A Minibinder Against a CBM11 Domain-Containing Protein from Opitutaceae bacterium

An arginine on an exposed loop, with further arginines close by, gives this site its character. The target is a CBM11 domain-containing protein from Opitutaceae bacterium; domains of this family are known for binding beta-glucans. All structures and outcomes below were computed, not measured.

Target sequence: MKIPRSFSFVVGFLVAVAGLHAQGTAPFTFHDKPWRGLPTGPAKTEDKVRDGGAPFTLRWDAGKPGTNNIDFRFTSRDFSGYDTLSFWVYAEKATFATIQVLFISPTTMGEADVYEADFSVDTEGKWAKYTLALDSFRKSRNPAGWDQITGIHFTTNRHGNAPVEGTVLFFSDMQLELSK

Starting minibinder: SKKNYKKLKPLSKEEKEKEFDELRKALEKEWPKYEKKFLKAAKKRANEPPLDEDEAPYNPEGFAFDYEAMIDFFPAKYRDDFQRLFTLAYLLQ

The two are predicted to dock like this:
Amino acid sequence: MKIPRSFSFVVGFLVAVAGLHAQGTAPFTFHDKPWRGLPTGPAKTEDKVRDGGAPFTLRWDAGKPGTNNIDFRFTSRDFSGYDTLSFWVYAEKATFATIQVLFISPTTMGEADVYEADFSVDTEGKWAKYTLALDSFRKSRNPAGWDQITGIHFTTNRHGNAPVEGTVLFFSDMQLELSK
Amino acid sequence: SKKNYKKLKPLSKEEKEKEFDELRKALEKEWPKYEKKFLKAAKKRANEPPLDEDEAPYNPEGFAFDYEAMIDFFPAKYRDDFQRLFTLAYLLQ
Repeated sequence: MKIPRSFSFVVGFLVAVAGLHAQGTAPFTFHDKPWRGLPTGPAKTEDKVRDGGAPFTLRWDAGKPGTNNIDFRFTSRDFSGYDTLSFWVYAEKATFATIQVLFISPTTMGEADVYEADFSVDTEGKWAKYTLALDSFRKSRNPAGWDQITGIHFTTNRHGNAPVEGTVLFFSDMQLELSK
Repeated sequence: SKKNYKKLKPLSKEEKEKEFDELRKALEKEWPKYEKKFLKAAKKRANEPPLDEDEAPYNPEGFAFDYEAMIDFFPAKYRDDFQRLFTLAYLLQ
């Protein structure tokens, strides 16, 4: 195993994005996709379901060793027509864990070439909607562009963050959308 | 963590680089003890059939996923070492 010192290197650059609408205005959903982990991914479940939402949720124990990284990986997609990632979370405990959200857009550093944002687990015992503007995601390394996304990744252990015990999350209605 | 950030931020660049390199080498020395479990999990995932027509095959050589995932294969006593390593990488960027 080699851990390069530069794996978190950030190159700042200006990206001019024309309003691209090639993929239309219909939401692109993630909650219904095959999320994986290494060694353990989230579980599709009907044990906790949001009223008025999808008939199942994704349960992720983000505080337990072995489940700190979950992803859905796909062939390249053009997400430049969206402006927002939204999802509902039911957290068993408001642990204030920081969850990093990554969109992978590989160039020279592969899966390290990402757009990233985060949210904090700051609610418990109820469904709460989280909304992340795509233009608030910052670049890490050299992502190719929002028109060349190959995956979405949630992690608890980026940038010196640590998993927080008891951080059990249920996701509902996770999607990209155009709100403007 | 915030605790690691406060301890490491005041170090000079040279001190951060030295600590990063020493910590990286120490963790790499220990990795063979846990690598078999990782390779078993990675092989299992790589062999799972896609469940969505767009799902891409798993590539265990992805930089971001492999580094974040390695912490899950070490015993819990190494967790602070990884957090210090990742904090140093962040501060050195």

The arginine in question is the target's Arg36. In the starting design, the binder's Glu48 and Glu55 formed salt bridges with it, and the binder's Arg45 packed on it while pairing with the target's Asp71. Nearby, the binder's Asp54 met Arg77, and its Glu68 met Arg158. Between these charges lay a small greasy patch, the target's Leu38 and Pro39, covered by the binder's Phe38 and Phe73. Each candidate below altered the running best, and replaced it only if its predicted binding was better.

1. The E55K, L85E variant showed greatly reduced predicted binding to the target. Glu55, in the loop after helix 2, had packed on the target's Pro34 and Phe72 and formed a salt bridge with Arg36. Leu85, in helix 5, had packed on the target's Ile3. With both mutations the model no longer settled on a reliable complex. Lysine probably repelled Arg36 where glutamate had attracted it, though the share of L85E is unknown.

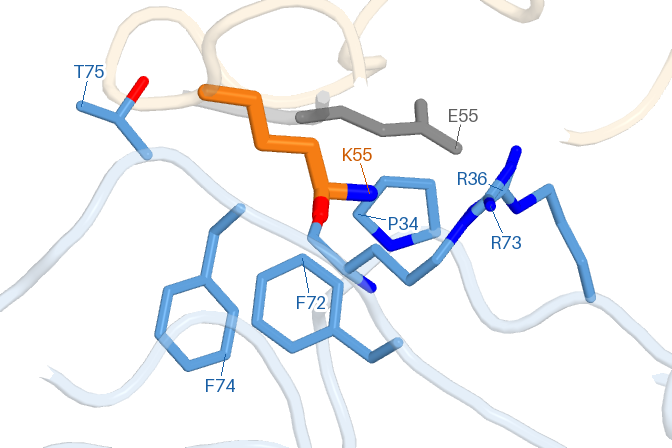
Close-up of E55K, with the old side chain in gray, the new one in orange and the target's residues, including Pro34, Arg36 and Phe72, in blue. Dashes in these pictures mark polar contacts in a single prediction; the text counts only contacts that most of the models share.

2. Record for Q83E with T87V, both in helix 5. Predicted outcome: loss of affinity. Residue 83 packed on the target's Gly160 before and after, but residue 87 gave up its slight contact there. The binder shifted, and Ser1 lost its backbone pairing with Gly160. New polar contacts, Asp52 with the target's Lys33 and Asp72 with Asn69, did not compensate. The looser hold around Gly160 may have been the cost, and the two mutations cannot be separated.

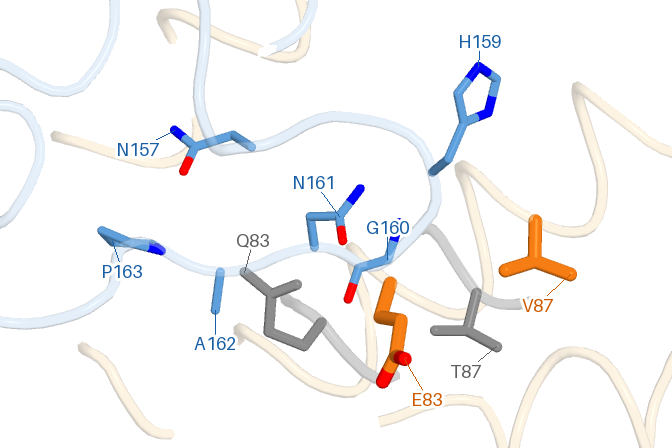
Close-up of Q83E and T87V beside the target's His159, Gly160 and Asn161.

3. Judged against the running best, E17S with F73M conferred no clear change in predicted binding. Residue 17, in helix 2, had no lasting contact with the target in either form. Phe73, in helix 4, had packed on the target's Leu38 and Pro39, and methionine only grazed them. Methionine is also greasy, which may be why the thinner contact was tolerated. The running best stayed as it was.

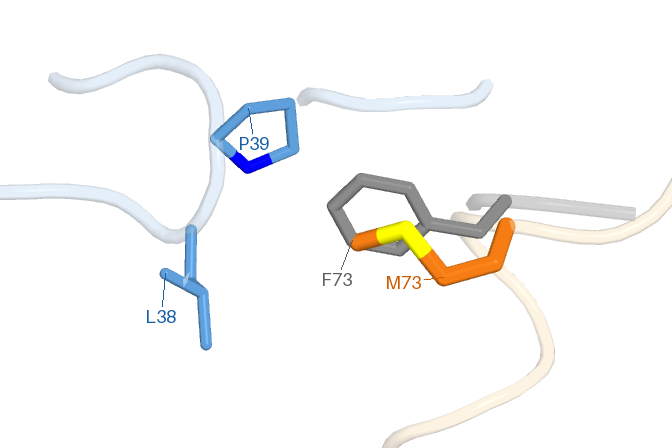
Close-up of F73M beside the target's Leu38 and Pro39.

4. Once F38Y and E55D were made, the predicted interaction with the target was undermined. Tyr38, in helix 2, still packed on the target's Leu38. Asp55 kept the salt bridge with Arg36 but lost the packing on Pro34 and Phe72, and the neighboring Pro49 lost its backbone hydrogen bond to Arg36. Aspartate has the right charge but is one carbon shorter, which probably explains the lost packing. Whether F38Y also did harm was not isolated.

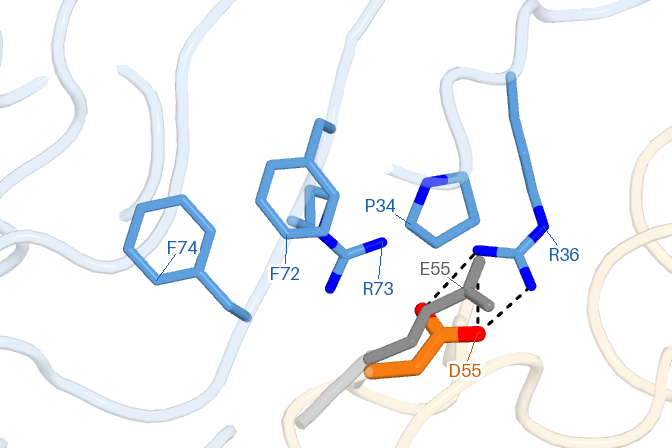
Close-up of E55D beside the target's Pro34, Arg36 and Phe72.

5. When F20L and E55K were modeled together, the predicted complex with the target was severely destabilized. Phe20, in helix 2, had packed on the target's Pro4 and Arg5, while Glu55 held its place against Pro34, Arg36 and Phe72. No dependable arrangement of the two proteins emerged. This was the second heavy predicted loss for a candidate carrying Lys55, which fits a charge clash with Arg36, although each time another mutation came with it.

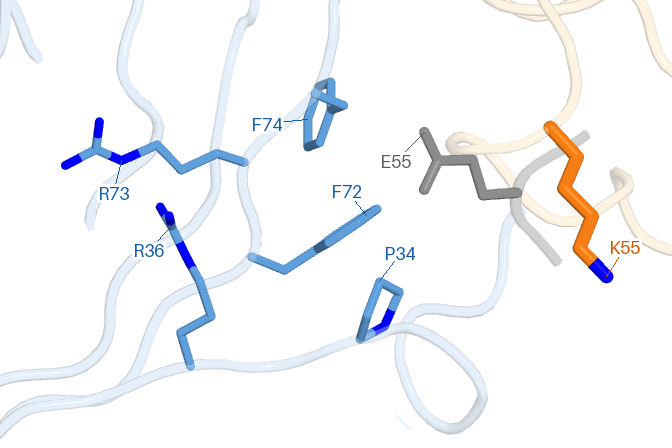
Close-up of E55K beside the target's Pro34, Arg36, Phe72 and Arg73.

6. Checked F38W in silico; it looked like a wash for predicted binding. Phe38 had packed on the target's Leu38, whereas the larger tryptophan made only slight contact with it. The binder shifted, and three contacts elsewhere disappeared: Tyr67 with the target's Pro4, Glu68 with Asn157, and Met70 with Met1. The contacts do not show what offset these losses. Phe38 remained in the running best.

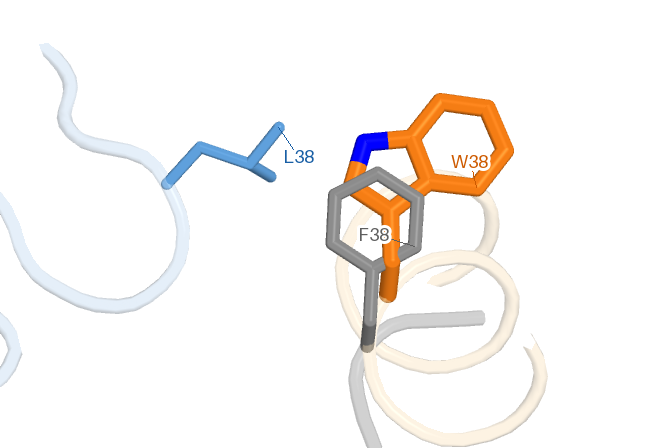
Close-up of F38W beside the target's Leu38.

7. The E55Q, Y90W variant showed reduced predicted binding to the target. Glutamine is nearly the size of glutamate but carries no charge, so it could not form the salt bridge that Glu55 had made with the target's Arg36. In helix 5, Tyr90 had packed on the target's His159. The variant's complex could not be modeled with confidence. Loss of the charge is a plausible cause, but the change from tyrosine to tryptophan may have contributed.

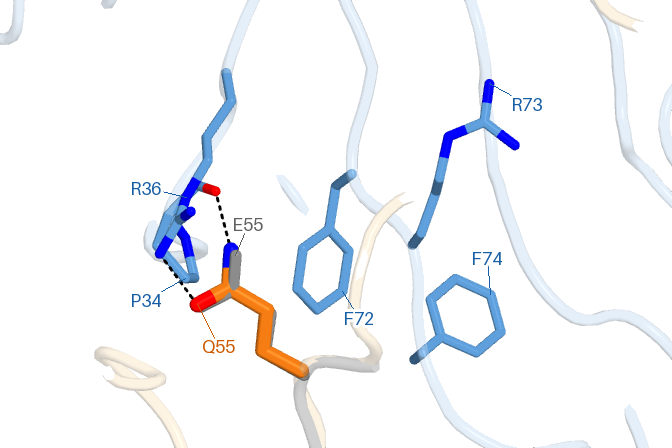
Close-up of E55Q beside the target's Pro34, Arg36 and Phe72.

8. Record for D54S with Y67F. Predicted outcome: large loss of affinity. Asp54, in the loop after helix 2, had paired backbone to backbone with the target's Thr75 and formed a salt bridge with Arg77. Tyr67, in helix 4, had used its side chain to hydrogen-bond to the backbone of the target's Lys2, and packed on Lys2, Ile3 and Pro4. The model lost confidence in the whole arrangement. Each mutation removed a polar group that had been in use, so either could be responsible.

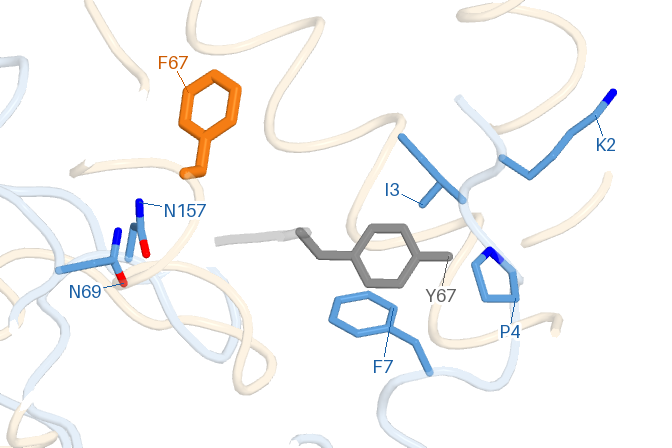
Close-up of Y67F, laid onto the earlier design's pose, near the target's Lys2, Ile3 and Pro4.

9. Judged against the running best, D54V with E68W conferred strongly diminished predicted binding. Asp54 again gave up its charge opposite the target's Arg77. Glu68, in helix 4, had formed a salt bridge with Arg158, packed on Asn157, and made backbone hydrogen bonds to Asn69 and Asn157. No trustworthy complex remained. Two acids facing arginines had become uncharged, which probably weakened the site, but the damage cannot be divided between them.

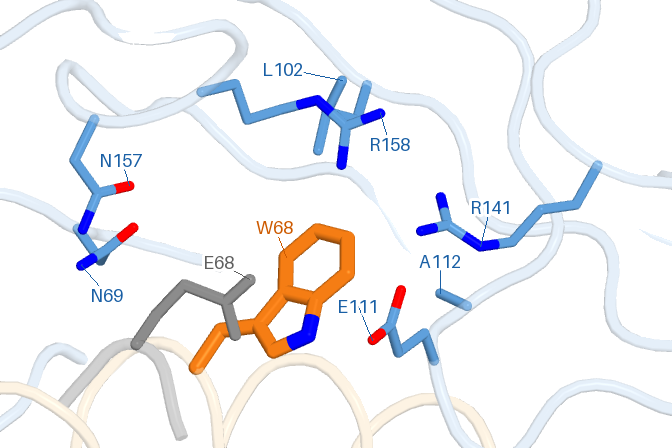
Close-up of E68W beside the target's Asn69, Asn157 and Arg158.

10. Once N59K was made, the predicted interaction with the target was strengthened, and the mutation was carried forward. Residue 59 sits in the loop before helix 3 and had no lasting contact with the target as either asparagine or lysine. Elsewhere, Phe86 gained packing on the target's His159, while Arg24, Tyr67 and Met70 lost contacts with the target's first few residues. The contacts do not explain the gain.

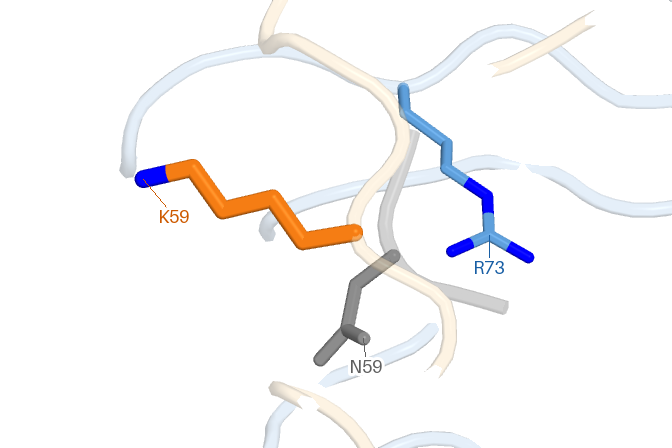
Close-up of N59K, with the target's Arg73.

11. When R45Y and F63R were modeled on the new running best, the predicted complex with the target was severely destabilized. Arg45, in helix 2, had formed a salt bridge with the target's Asp71 and packed on Arg36 and Leu38, despite lying near the like-charged Arg73. Phe63, in helix 3, had packed on the target's Glu111. No reliable complex was found. Tyrosine cannot replace arginine's charge opposite Asp71, a likely part of the loss, but F63R was not tested apart.

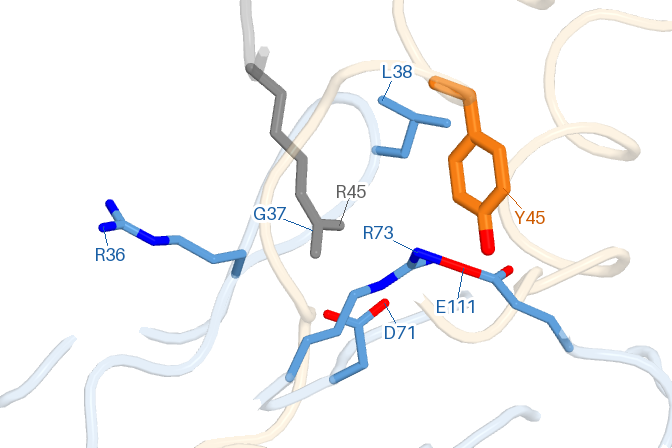
Close-up of R45Y, laid onto the earlier design's pose, near the target's Arg36, Leu38, Asp71 and Arg73.

12. Checked E68D with D72E in silico; the pair looked like a binder upgrade in predicted affinity, and both were carried forward. In helix 4, Asp68 kept the salt bridge with the target's Arg158 and the backbone hydrogen bonds to Asn69 and Asn157. Glu72 kept its side-chain hydrogen bonds to the backbone of Gly66 and Asn68, added Thr67, and bonded to Asn69 instead of Asn68 beyond that. The longer acid at 72 probably reached more of this loop, though the pair was not separated.

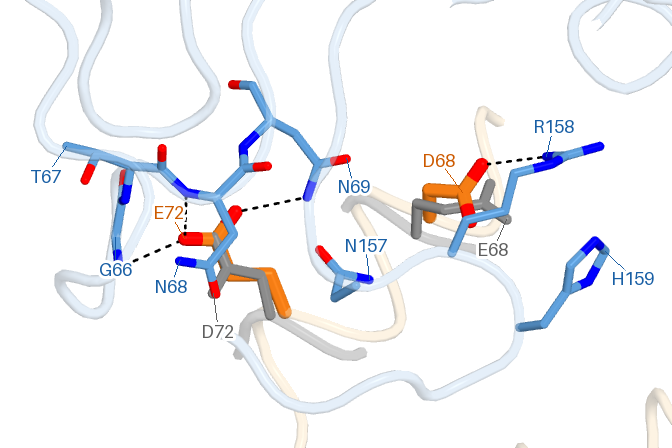
Close-up of D72E and E68D beside the target's Gly66, Thr67, Asn68, Asn69 and Arg158.

13. The L51E, G62L variant showed improved predicted binding to the target, and both mutations joined the running best. Leu51, in the loop after helix 2, had packed on the target's Pro34; Glu51 kept that contact and added packing and a salt bridge with Arg36. Leu62, in helix 3, lightly touched Arg73, Gly110 and Glu111, where glycine had made no lasting contact. Phe65 also gained packing on Met109 and Gly110. The new charge pair with Arg36 is a plausible source of the gain, but G62L may share it.

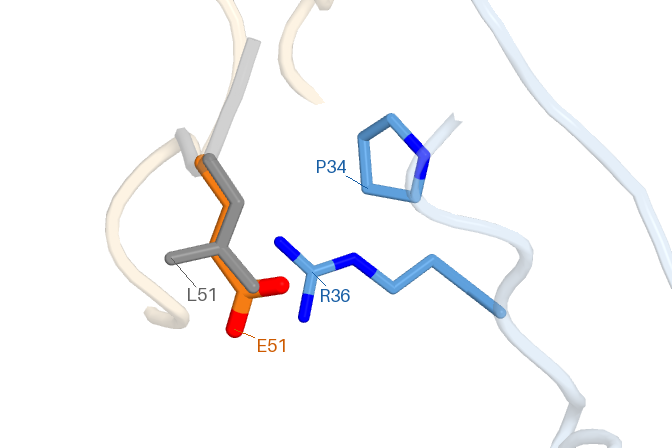
Close-up of L51E beside the target's Pro34 and Arg36.

14. Record for D68Y. Predicted outcome: large loss of affinity. Tyr68 packed on the target's Asn157 and Arg158, but the salt bridge with Arg158 and the backbone hydrogen bonds to Asn69 and Asn157 were gone. Nearby, Phe65, Asp66 and Tyr67 lost packing on Gly110, Glu111 and Ala112 respectively. As the only mutation, D68Y accounts for the predicted loss, probably because bulk and aromaticity did not replace a negative charge facing arginine.

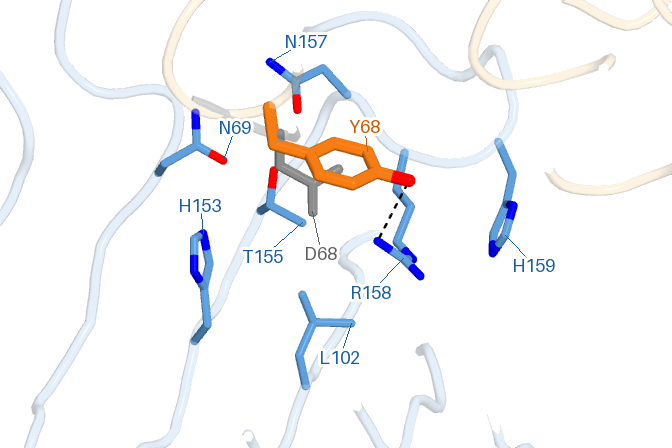
Close-up of D68Y beside the target's Asn69, Asn157 and Arg158.

15. Judged against the running best, D68E with F73S conferred severely diminished predicted binding. Asp68 had held Arg158, and Phe73 had lightly touched the target's Leu38 and Pro39. The complex could no longer be modeled reliably. Glutamate had served at position 68 in the starting design, so the small polar serine beside a greasy patch is the likelier suspect, though the two mutations were not separated.

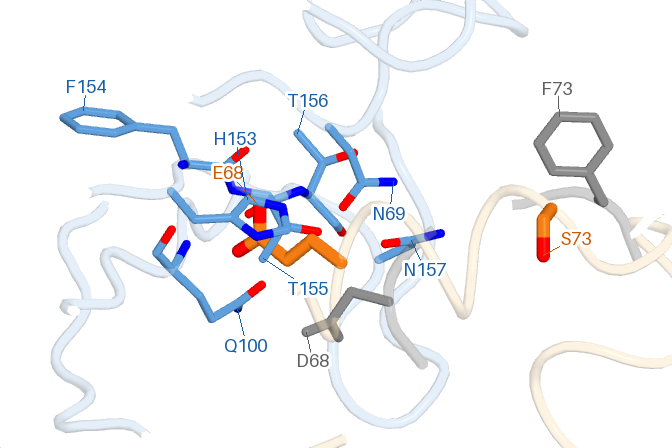
Close-up of D68E and F73S, laid onto the earlier design's pose, with the target's Asn69, Thr155 and Asn157 among the residues drawn.

The overall best was therefore the running best left by candidate 13, carrying N59K, E68D, D72E, L51E and G62L. Its predicted binding was far better than that of the starting design.

Final minibinder: SKKNYKKLKPLSKEEKEKEFDELRKALEKEWPKYEKKFLKAAKKRANEPPEDEDEAPYKPELFAFDYDAMIEFFPAKYRDDFQRLFTLAYLLQ

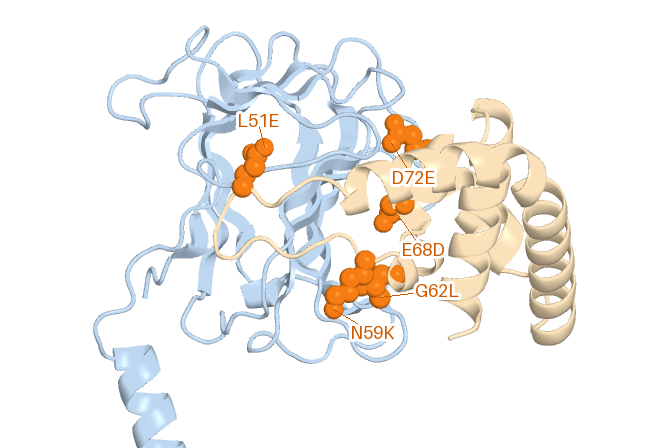
The whole final complex, with the target in pale blue, the binder in pale orange and the side chains that differ from the start as orange spheres.

What this target wants, according to the predictions, is acid placed opposite its basic residues. In the final model, Glu48, Glu51 and Glu55 of the binder surround the target's Arg36, Asp52 meets Lys33, Asp54 meets Arg77, and Asp68 meets Arg158. At 55 the predictions favor glutamate: lysine, glutamine and aspartate all fared worse, though always with a second mutation. At 68 they favor a short acid. Tyrosine alone was costly there, and tryptophan failed in company. Losing the acid at 54 also coincided with heavy predicted losses.

The reverse holds at the target's Asp71, where the predictions favor keeping Arg45. At position 72, glutamate appears well suited to the backbone of the loop from Gly66 to Asn68. The patch at Leu38 and Pro39 favors greasy side chains: tryptophan at 38 and, alongside E17S, methionine at 73 were tolerated, while serine at 73 appeared in a failed pair. Lys59 is worth keeping on its predicted result, even without a visible reason. Contacts with the target's first few residues seem dispensable, since most had vanished from the final model. Above all, the predictions advise against placing positive charge beside Arg36 or trading a working acid for an aromatic ring.